# Reading a nanobody interface with a DUF192 protein

The target was a DUF192 domain-containing protein from the Microgenomates group. Its site consisted mostly of loops beside a short stretch of strand, mixing aromatic and aliphatic side chains with lysines and arginines.

Target sequence: MVGVAFKKNITPVYFETRWGLHTFFVRKPIDVVICDDNFIVRKIMRNLKPWKVLFWDPRYKKVLELPLNYKKYSKVKIGDRIQF

Starting nanobody: QLQLVETGGGLVKPGGSLRLSCVVSGFTVSDYLMAWVRQAPGKELEWVSSIGPSEGTTWYEDSVKGRFTISTDNAKNTLYLQMSSLKPEDTAVYYCARDSSREEYEDYWGQGTQVTVSS

All structures and mutation effects here were computed predictions, not measurements. Numbering runs sequentially along each chain and follows no antibody scheme. Every mutation was in the binder, mostly in its three recognition loops, CDR1 to CDR3. Each mutant was built from and compared with the reference, the best design so far, initially the starting nanobody.

## Aspartate in place of Leu33, threonine in place of Ser101

Leu33 in CDR1 grazed target Trp56, Asp57 and Pro58, while Ser101 in CDR3 brushed target Lys43. In this binder, the pair reduced predicted binding. No reliable pose emerged, but a carboxylate near target Asp57 may have been repelled.

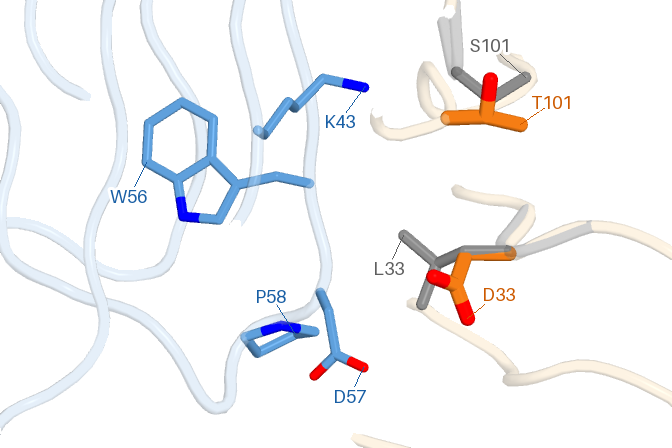
Binder Asp33 and Thr101 overlaid on the reference pose near target Lys43, Trp56, Asp57 and Pro58, with old side chains gray, new ones orange and target residues blue. The close-ups each come from a single predicted structure, whose polar contacts are dashed; the description keeps to bonds found in a majority of the models.

## Isoleucine in place of Leu33, arginine in place of Ser100

Leu33 touched the target lightly, and the Ser100 backbone hydrogen-bonded to target Lys43. Against the reference, this mutant likely lost on modelled binding. Its placement was uncertain, though arginine could have met repulsion from that lysine.

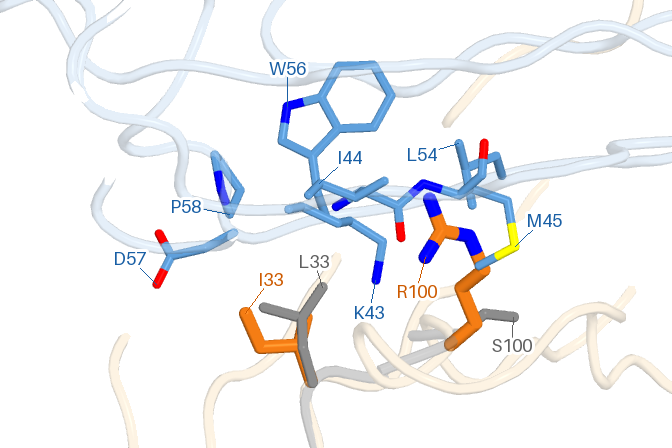
Binder Ile33 and Arg100 overlaid on the reference pose near target Lys43, Met45 and Trp56.

## Asparagine in place of Asp99, leucine in place of Arg102 and Tyr105

Asp99 formed a salt bridge with target Lys43, and Arg102 grazed target Ile44 and Met45. Tyr105 lay against target Met45, Leu48, Lys52 and Val53, hydrogen-bonding to the valine's backbone. The prediction for this trio was unfavorable. Contacts could not be assigned, but removing both a charge pair and an aromatic anchor plausibly hurt.

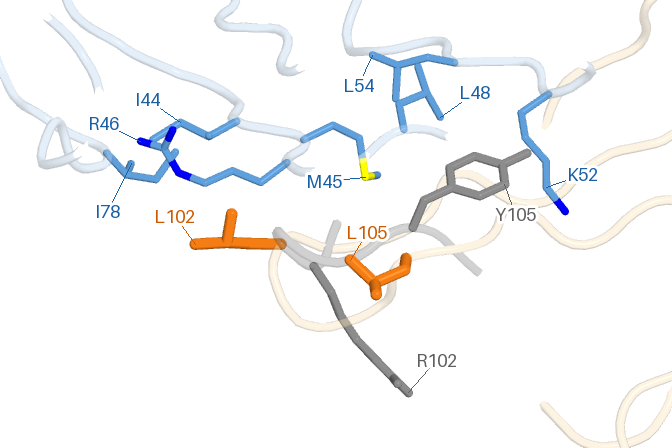
Leucine at binder positions 102 and 105, with target Ile44, Met45, Leu48 and Lys52.

## Glutamine in place of Glu103, arginine in place of Tyr105

Glu103 rested on target Ile44 and shared a backbone hydrogen bond with target Arg46, while Tyr105 covered the patch around target Leu48. The takeaway was that predicted binding deteriorated. No dependable pose resulted, though arginine seemed ill suited to a largely nonpolar patch bordered by target Lys52.

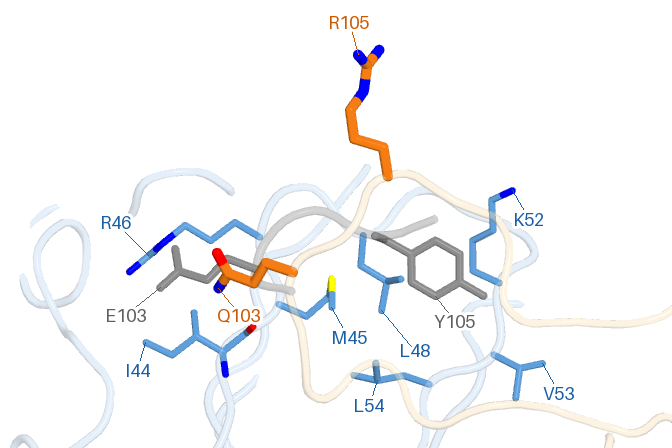
Binder Gln103 and Arg105 overlaid on the reference pose near target Ile44, Arg46 and Lys52.

## Phenylalanine in place of Asp99, tyrosine in place of Asp107

These aspartates formed salt bridges with target Lys43 and Lys52, respectively. In this binder, the two rings reduced computed binding. The geometry was unresolved, but neither ring could offer the lysines a negative charge, which probably mattered.

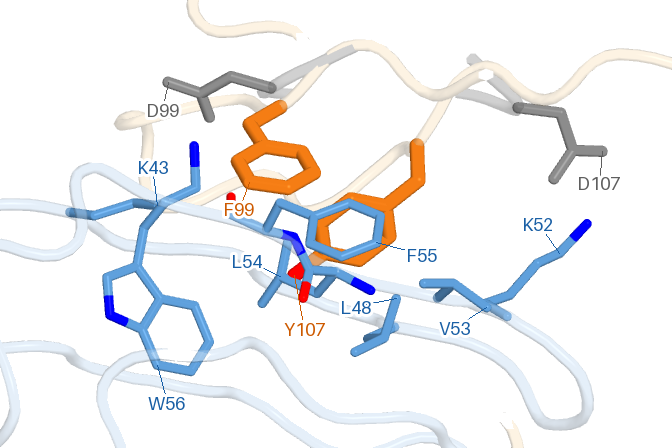
Binder Phe99 and Tyr107 overlaid on the reference pose near target Lys43, Lys52 and Phe55.

## Leucine in place of Gly52 and Thr57, serine in place of Arg102

Gly52 and Thr57 in CDR2 had no steady target contact, and Arg102 only brushed target Ile44 and Met45. Against the reference, this mutant likely won on predicted binding, and it became the new reference.

Binder Leu57 now leaned on target Arg59, Leu52 grazed target Asp57 and Arg59, and Ser102 kept its predecessor's light contacts. Target Arg59 also gained a salt bridge from binder Glu55 and packing from binder Trp59, while binder Leu33 settled against target Trp56. In exchange, binder Leu45 left target Met1 and His22, and binder Trp59 left target Trp19. Arginine has a hydrocarbon stem and a charged tip, so offering it both packing and an acid may explain the gain, though no mutation was isolated.

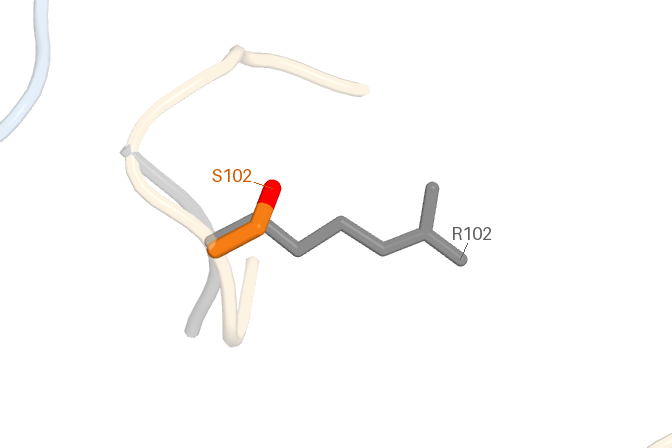
Serine in place of binder Arg102, with no target residue close enough to draw.

## Alanine in place of Trp59, aspartate in place of Glu103, tyrosine in place of Asp107

Trp59 covered target Pro58 and Arg59, while Glu103 and Asp107 formed salt bridges with target Arg46 and Lys52, respectively. The computed verdict was strongly unfavorable. No pose could be trusted, but the mutations removed a broad ring, shortened one acid and eliminated another, any of which might have contributed.

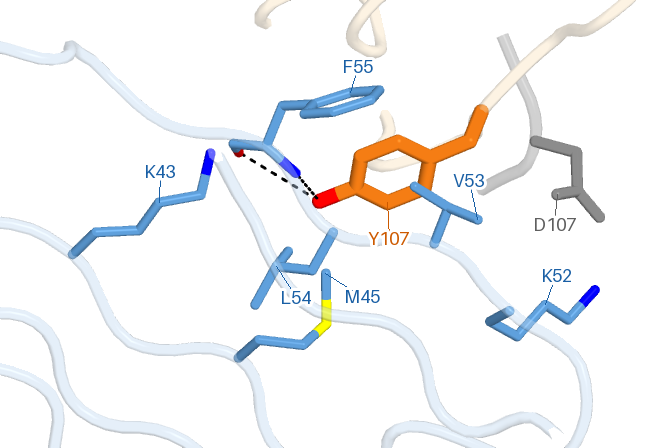
Tyrosine in place of binder Asp107, with target Lys52, Val53 and Leu54.

## Isoleucine in place of Leu33, alanine in place of Thr58

Leu33 sat against target Phe55 and Trp56, whereas Thr58 had no steady partner. Here, predicted binding deteriorated. Ile33 contacted target Asp57 instead, and binder Leu57 lost target Arg59. Isoleucine branches closer to the backbone than leucine and perhaps fitted the aromatic surface less well.

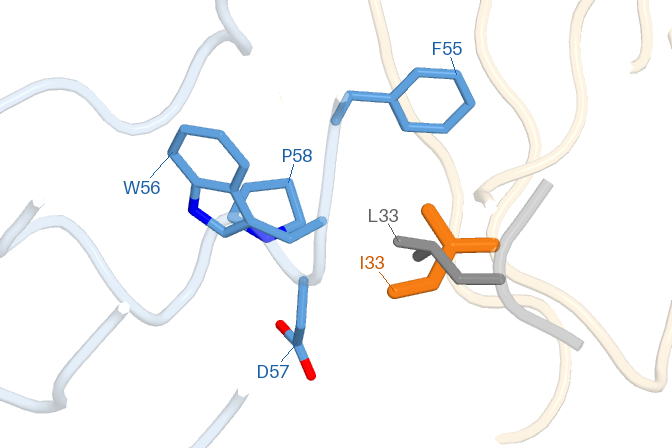
Isoleucine in place of binder Leu33, with target Phe55, Trp56 and Asp57.

## Phenylalanine in place of Leu33 and Tyr105

Leu33 met target Phe55 and Trp56, and Tyr105 hydrogen-bonded to target Val53 within a patch that now included target Leu54. In this binder, the pair sharply reduced modelled binding. With no credible pose, either crowding at position 33 or loss of the tyrosine hydroxyl remained a possible cause.

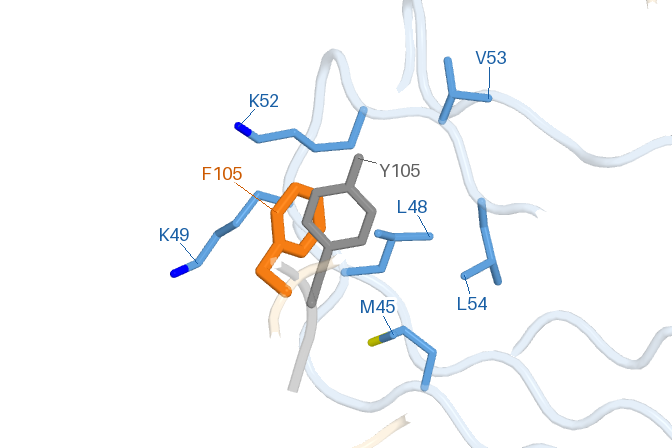
Phenylalanine in place of binder Tyr105, with target Met45, Leu48 and Val53.

## Tryptophan in place of Leu52, methionine in place of Glu104

Leu52 skimmed target Asp57 and Arg59, and Glu104 skimmed target Met45 and Arg46. Against the reference, the pair likely lost on computed binding. Trp52 brushed only target Asp57, Met104 added nothing, and binder Trp59 lost target Arg59. The larger ring may have disturbed neighbouring CDR2 packing.

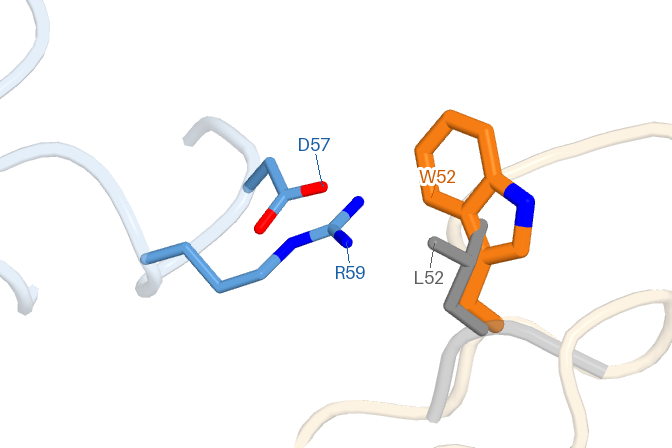
Tryptophan in place of binder Leu52, with target Asp57 and Arg59.

## Glutamine in place of Leu33 and Glu55, phenylalanine in place of Arg98

Leu33 rested on target Phe55 and Trp56, Glu55 paired with target Arg59, and Arg98 grazed target Phe55. For this target, the prediction was strongly unfavorable. The contacts were indeterminate, but the glutamines plausibly sacrificed nonpolar packing and a salt bridge.

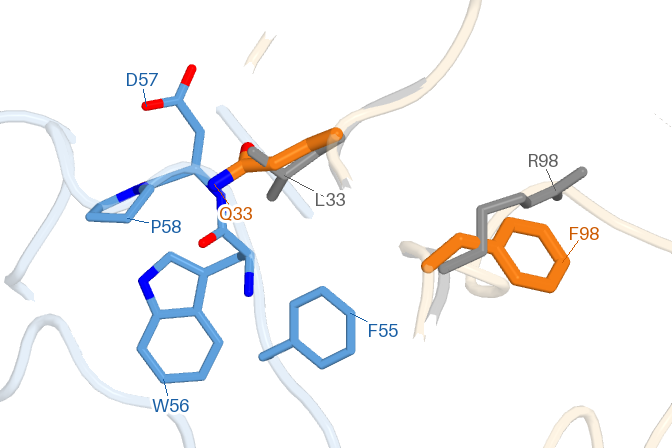
Binder Gln33 and Phe98 overlaid on the reference pose near target Phe55 and Trp56.

## Valine in place of Ala97, tryptophan in place of Tyr105

Ala97 abutted target Phe55, and Tyr105 occupied its patch beside target Val53. The takeaway was a steep deterioration in predicted binding. No convincing pose emerged; both replacements were larger, suggesting limited room at one or both positions.

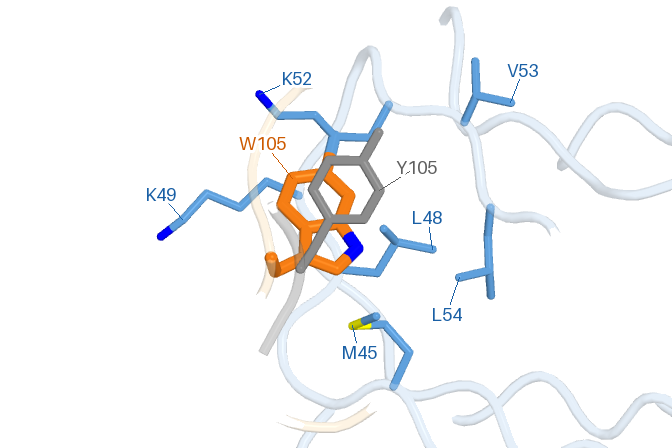
Tryptophan in place of binder Tyr105, with target Met45, Leu48 and Val53.

## Methionine in place of Leu33, glutamine in place of Leu57

Leu33 contacted target Phe55 and Trp56, and Leu57 lay against target Arg59. In this binder, the mutations greatly reduced expected binding. Placement was unreliable, though a more flexible methionine and a polar glutamine may have packed less effectively than the leucines.

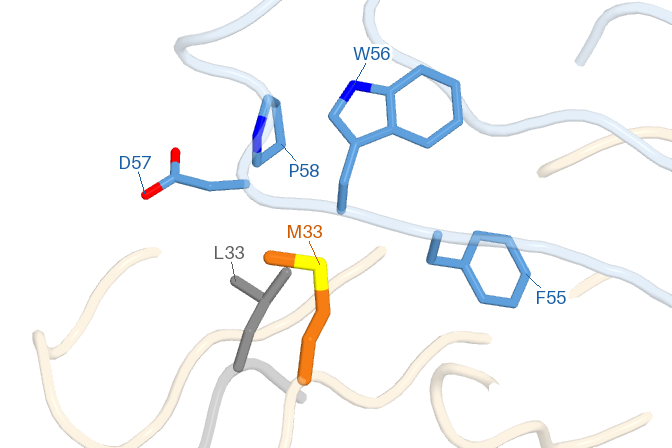
Methionine in place of binder Leu33, with target Phe55, Trp56 and Pro58.

## Tryptophan in place of Ser100, phenylalanine in place of Glu104

Ser100 held target Lys43 through its backbone, and Glu104 lightly touched target Met45 and Arg46. Against the reference, this mutant likely lost heavily on predicted binding. No trustworthy contacts explained why, although two bulky rings might have distorted CDR3.

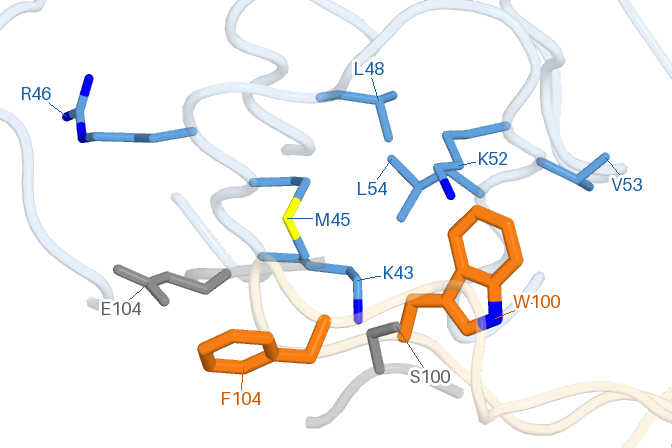
Binder mutations to Trp100 and Phe104, with target Lys43, Met45 and Arg46.

## Isoleucine in place of Leu33, glutamate in place of Trp59, methionine in place of Arg98

Leu33 adjoined target Phe55 and Trp56, Trp59 covered target Pro58 and Arg59, and Arg98 brushed target Phe55. The modelled effect was strongly unfavorable. The pose was uncertain, but weaker packing along this target loop was a plausible cause.

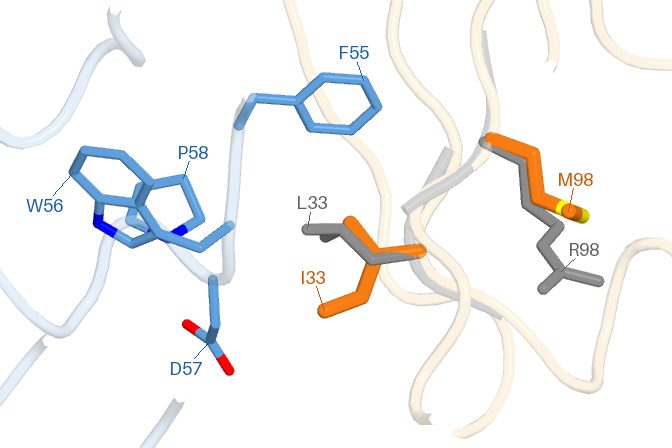
Binder Ile33 and Met98 overlaid on the reference pose near target Phe55, Trp56 and Pro58.

## Glutamate in place of Ser100, isoleucine in place of Glu104

Ser100 made its backbone bond to target Lys43, while Glu104 grazed target Met45 and Arg46. The upshot was that computed binding deteriorated. Glu100 kept the bond and added packing against target Met45, whereas Ile104 brushed only that methionine. These contacts did not clearly explain the decline.

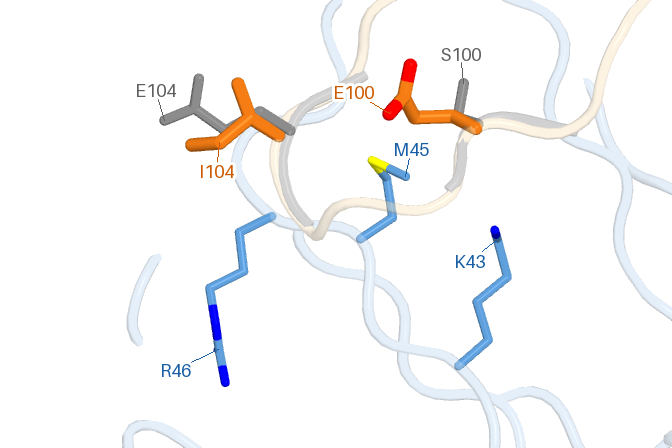
Binder mutations to Glu100 and Ile104, with target Lys43, Met45 and Arg46.

## Threonine in place of Ser50, aspartate in place of Ser101

Ser50 in CDR2 just reached target Pro58, and Ser101 now had no steady contact. In this binder, the pair boosted predicted binding, giving a new reference. Thr50 packed against target Pro58, binder Leu33 gained target Asp57, and binder Trp47 gained target Met1. Threonine's extra methyl may have filled a gap. Asp101 had no steady partner, but its charge might have suited this basic site.

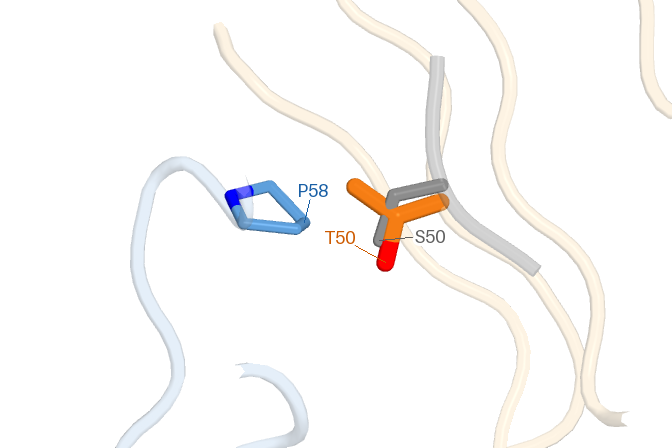
Threonine in place of binder Ser50, with target Pro58.

## Tyrosine in place of Thr50, asparagine in place of Ser100

Thr50 rested on target Pro58, and the Ser100 backbone bonded to target Lys43. Against the reference, this mutant likely won on predicted binding by a wide margin, and both mutations were kept.

Tyr50 packed against target Trp19, Phe55 and Pro58 and hydrogen-bonded to the tryptophan's backbone. Asn100 retained the bond to target Lys43 and added packing on target Met45. Binder Leu33 gave up target Asp57, and binder Asp99 lost contact with target Phe55. The tyrosine plausibly helped by bridging separate target loops, but its share could not be separated from the asparagine's.

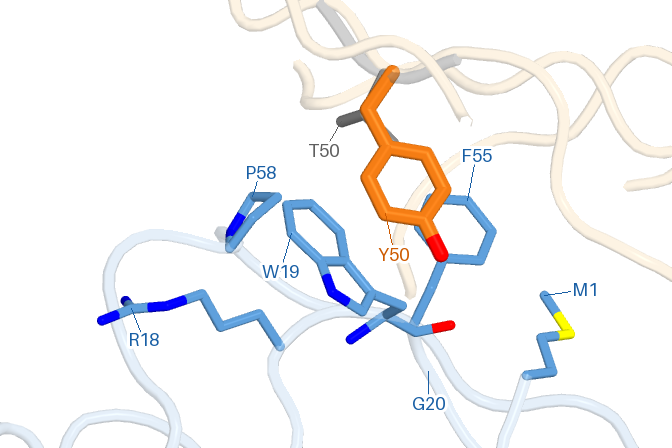
Tyrosine in place of binder Thr50, with target Trp19, Phe55 and Pro58.

## The overall best design and what the target wanted

That mutant ranked highest, with predicted binding far better than the start. It carried Tyr50, Leu52, Leu57, Asn100, Asp101 and Ser102.

Final sequence: QLQLVETGGGLVKPGGSLRLSCVVSGFTVSDYLMAWVRQAPGKELEWVSYILPSEGLTWYEDSVKGRFTISTDNAKNTLYLQMSSLKPEDTAVYYCARDNDSEEYEDYWGQGTQVTVSS

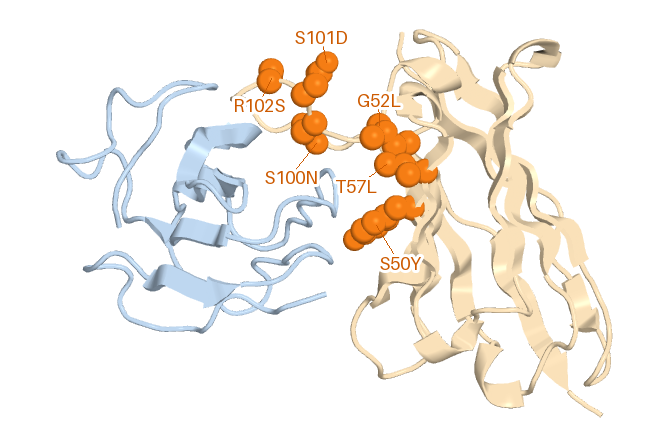
The final complex, with the target pale blue, the binder pale orange and side chains differing from the start as orange spheres.

The predictions favored tyrosines at binder positions 50 and 105, each combining ring packing with a hydrogen bond to the target's backbone. Around target Phe55, they favored leucine at binder position 33 alongside the small Ala35 and Ala97. Binder Leu57 and Trp59 supplied nonpolar surface for target Arg59 and Pro58, and framework residues Leu45, Trp47 and Trp109, never varied, extended the packing.

In CDR3, the favored design kept the acids Asp99, Glu103 and Asp107 facing target Lys43, Arg46 and Lys52, respectively, with a modest polar side chain at binder position 100.

The predictions disfavored mutants that removed those acids, replaced binder Leu33, Trp59 or Tyr105, or put bulky residues at position 100 or nonpolar ones at 104. Because mutations always came in groups, these preferences were firmer for the combinations than for any single position.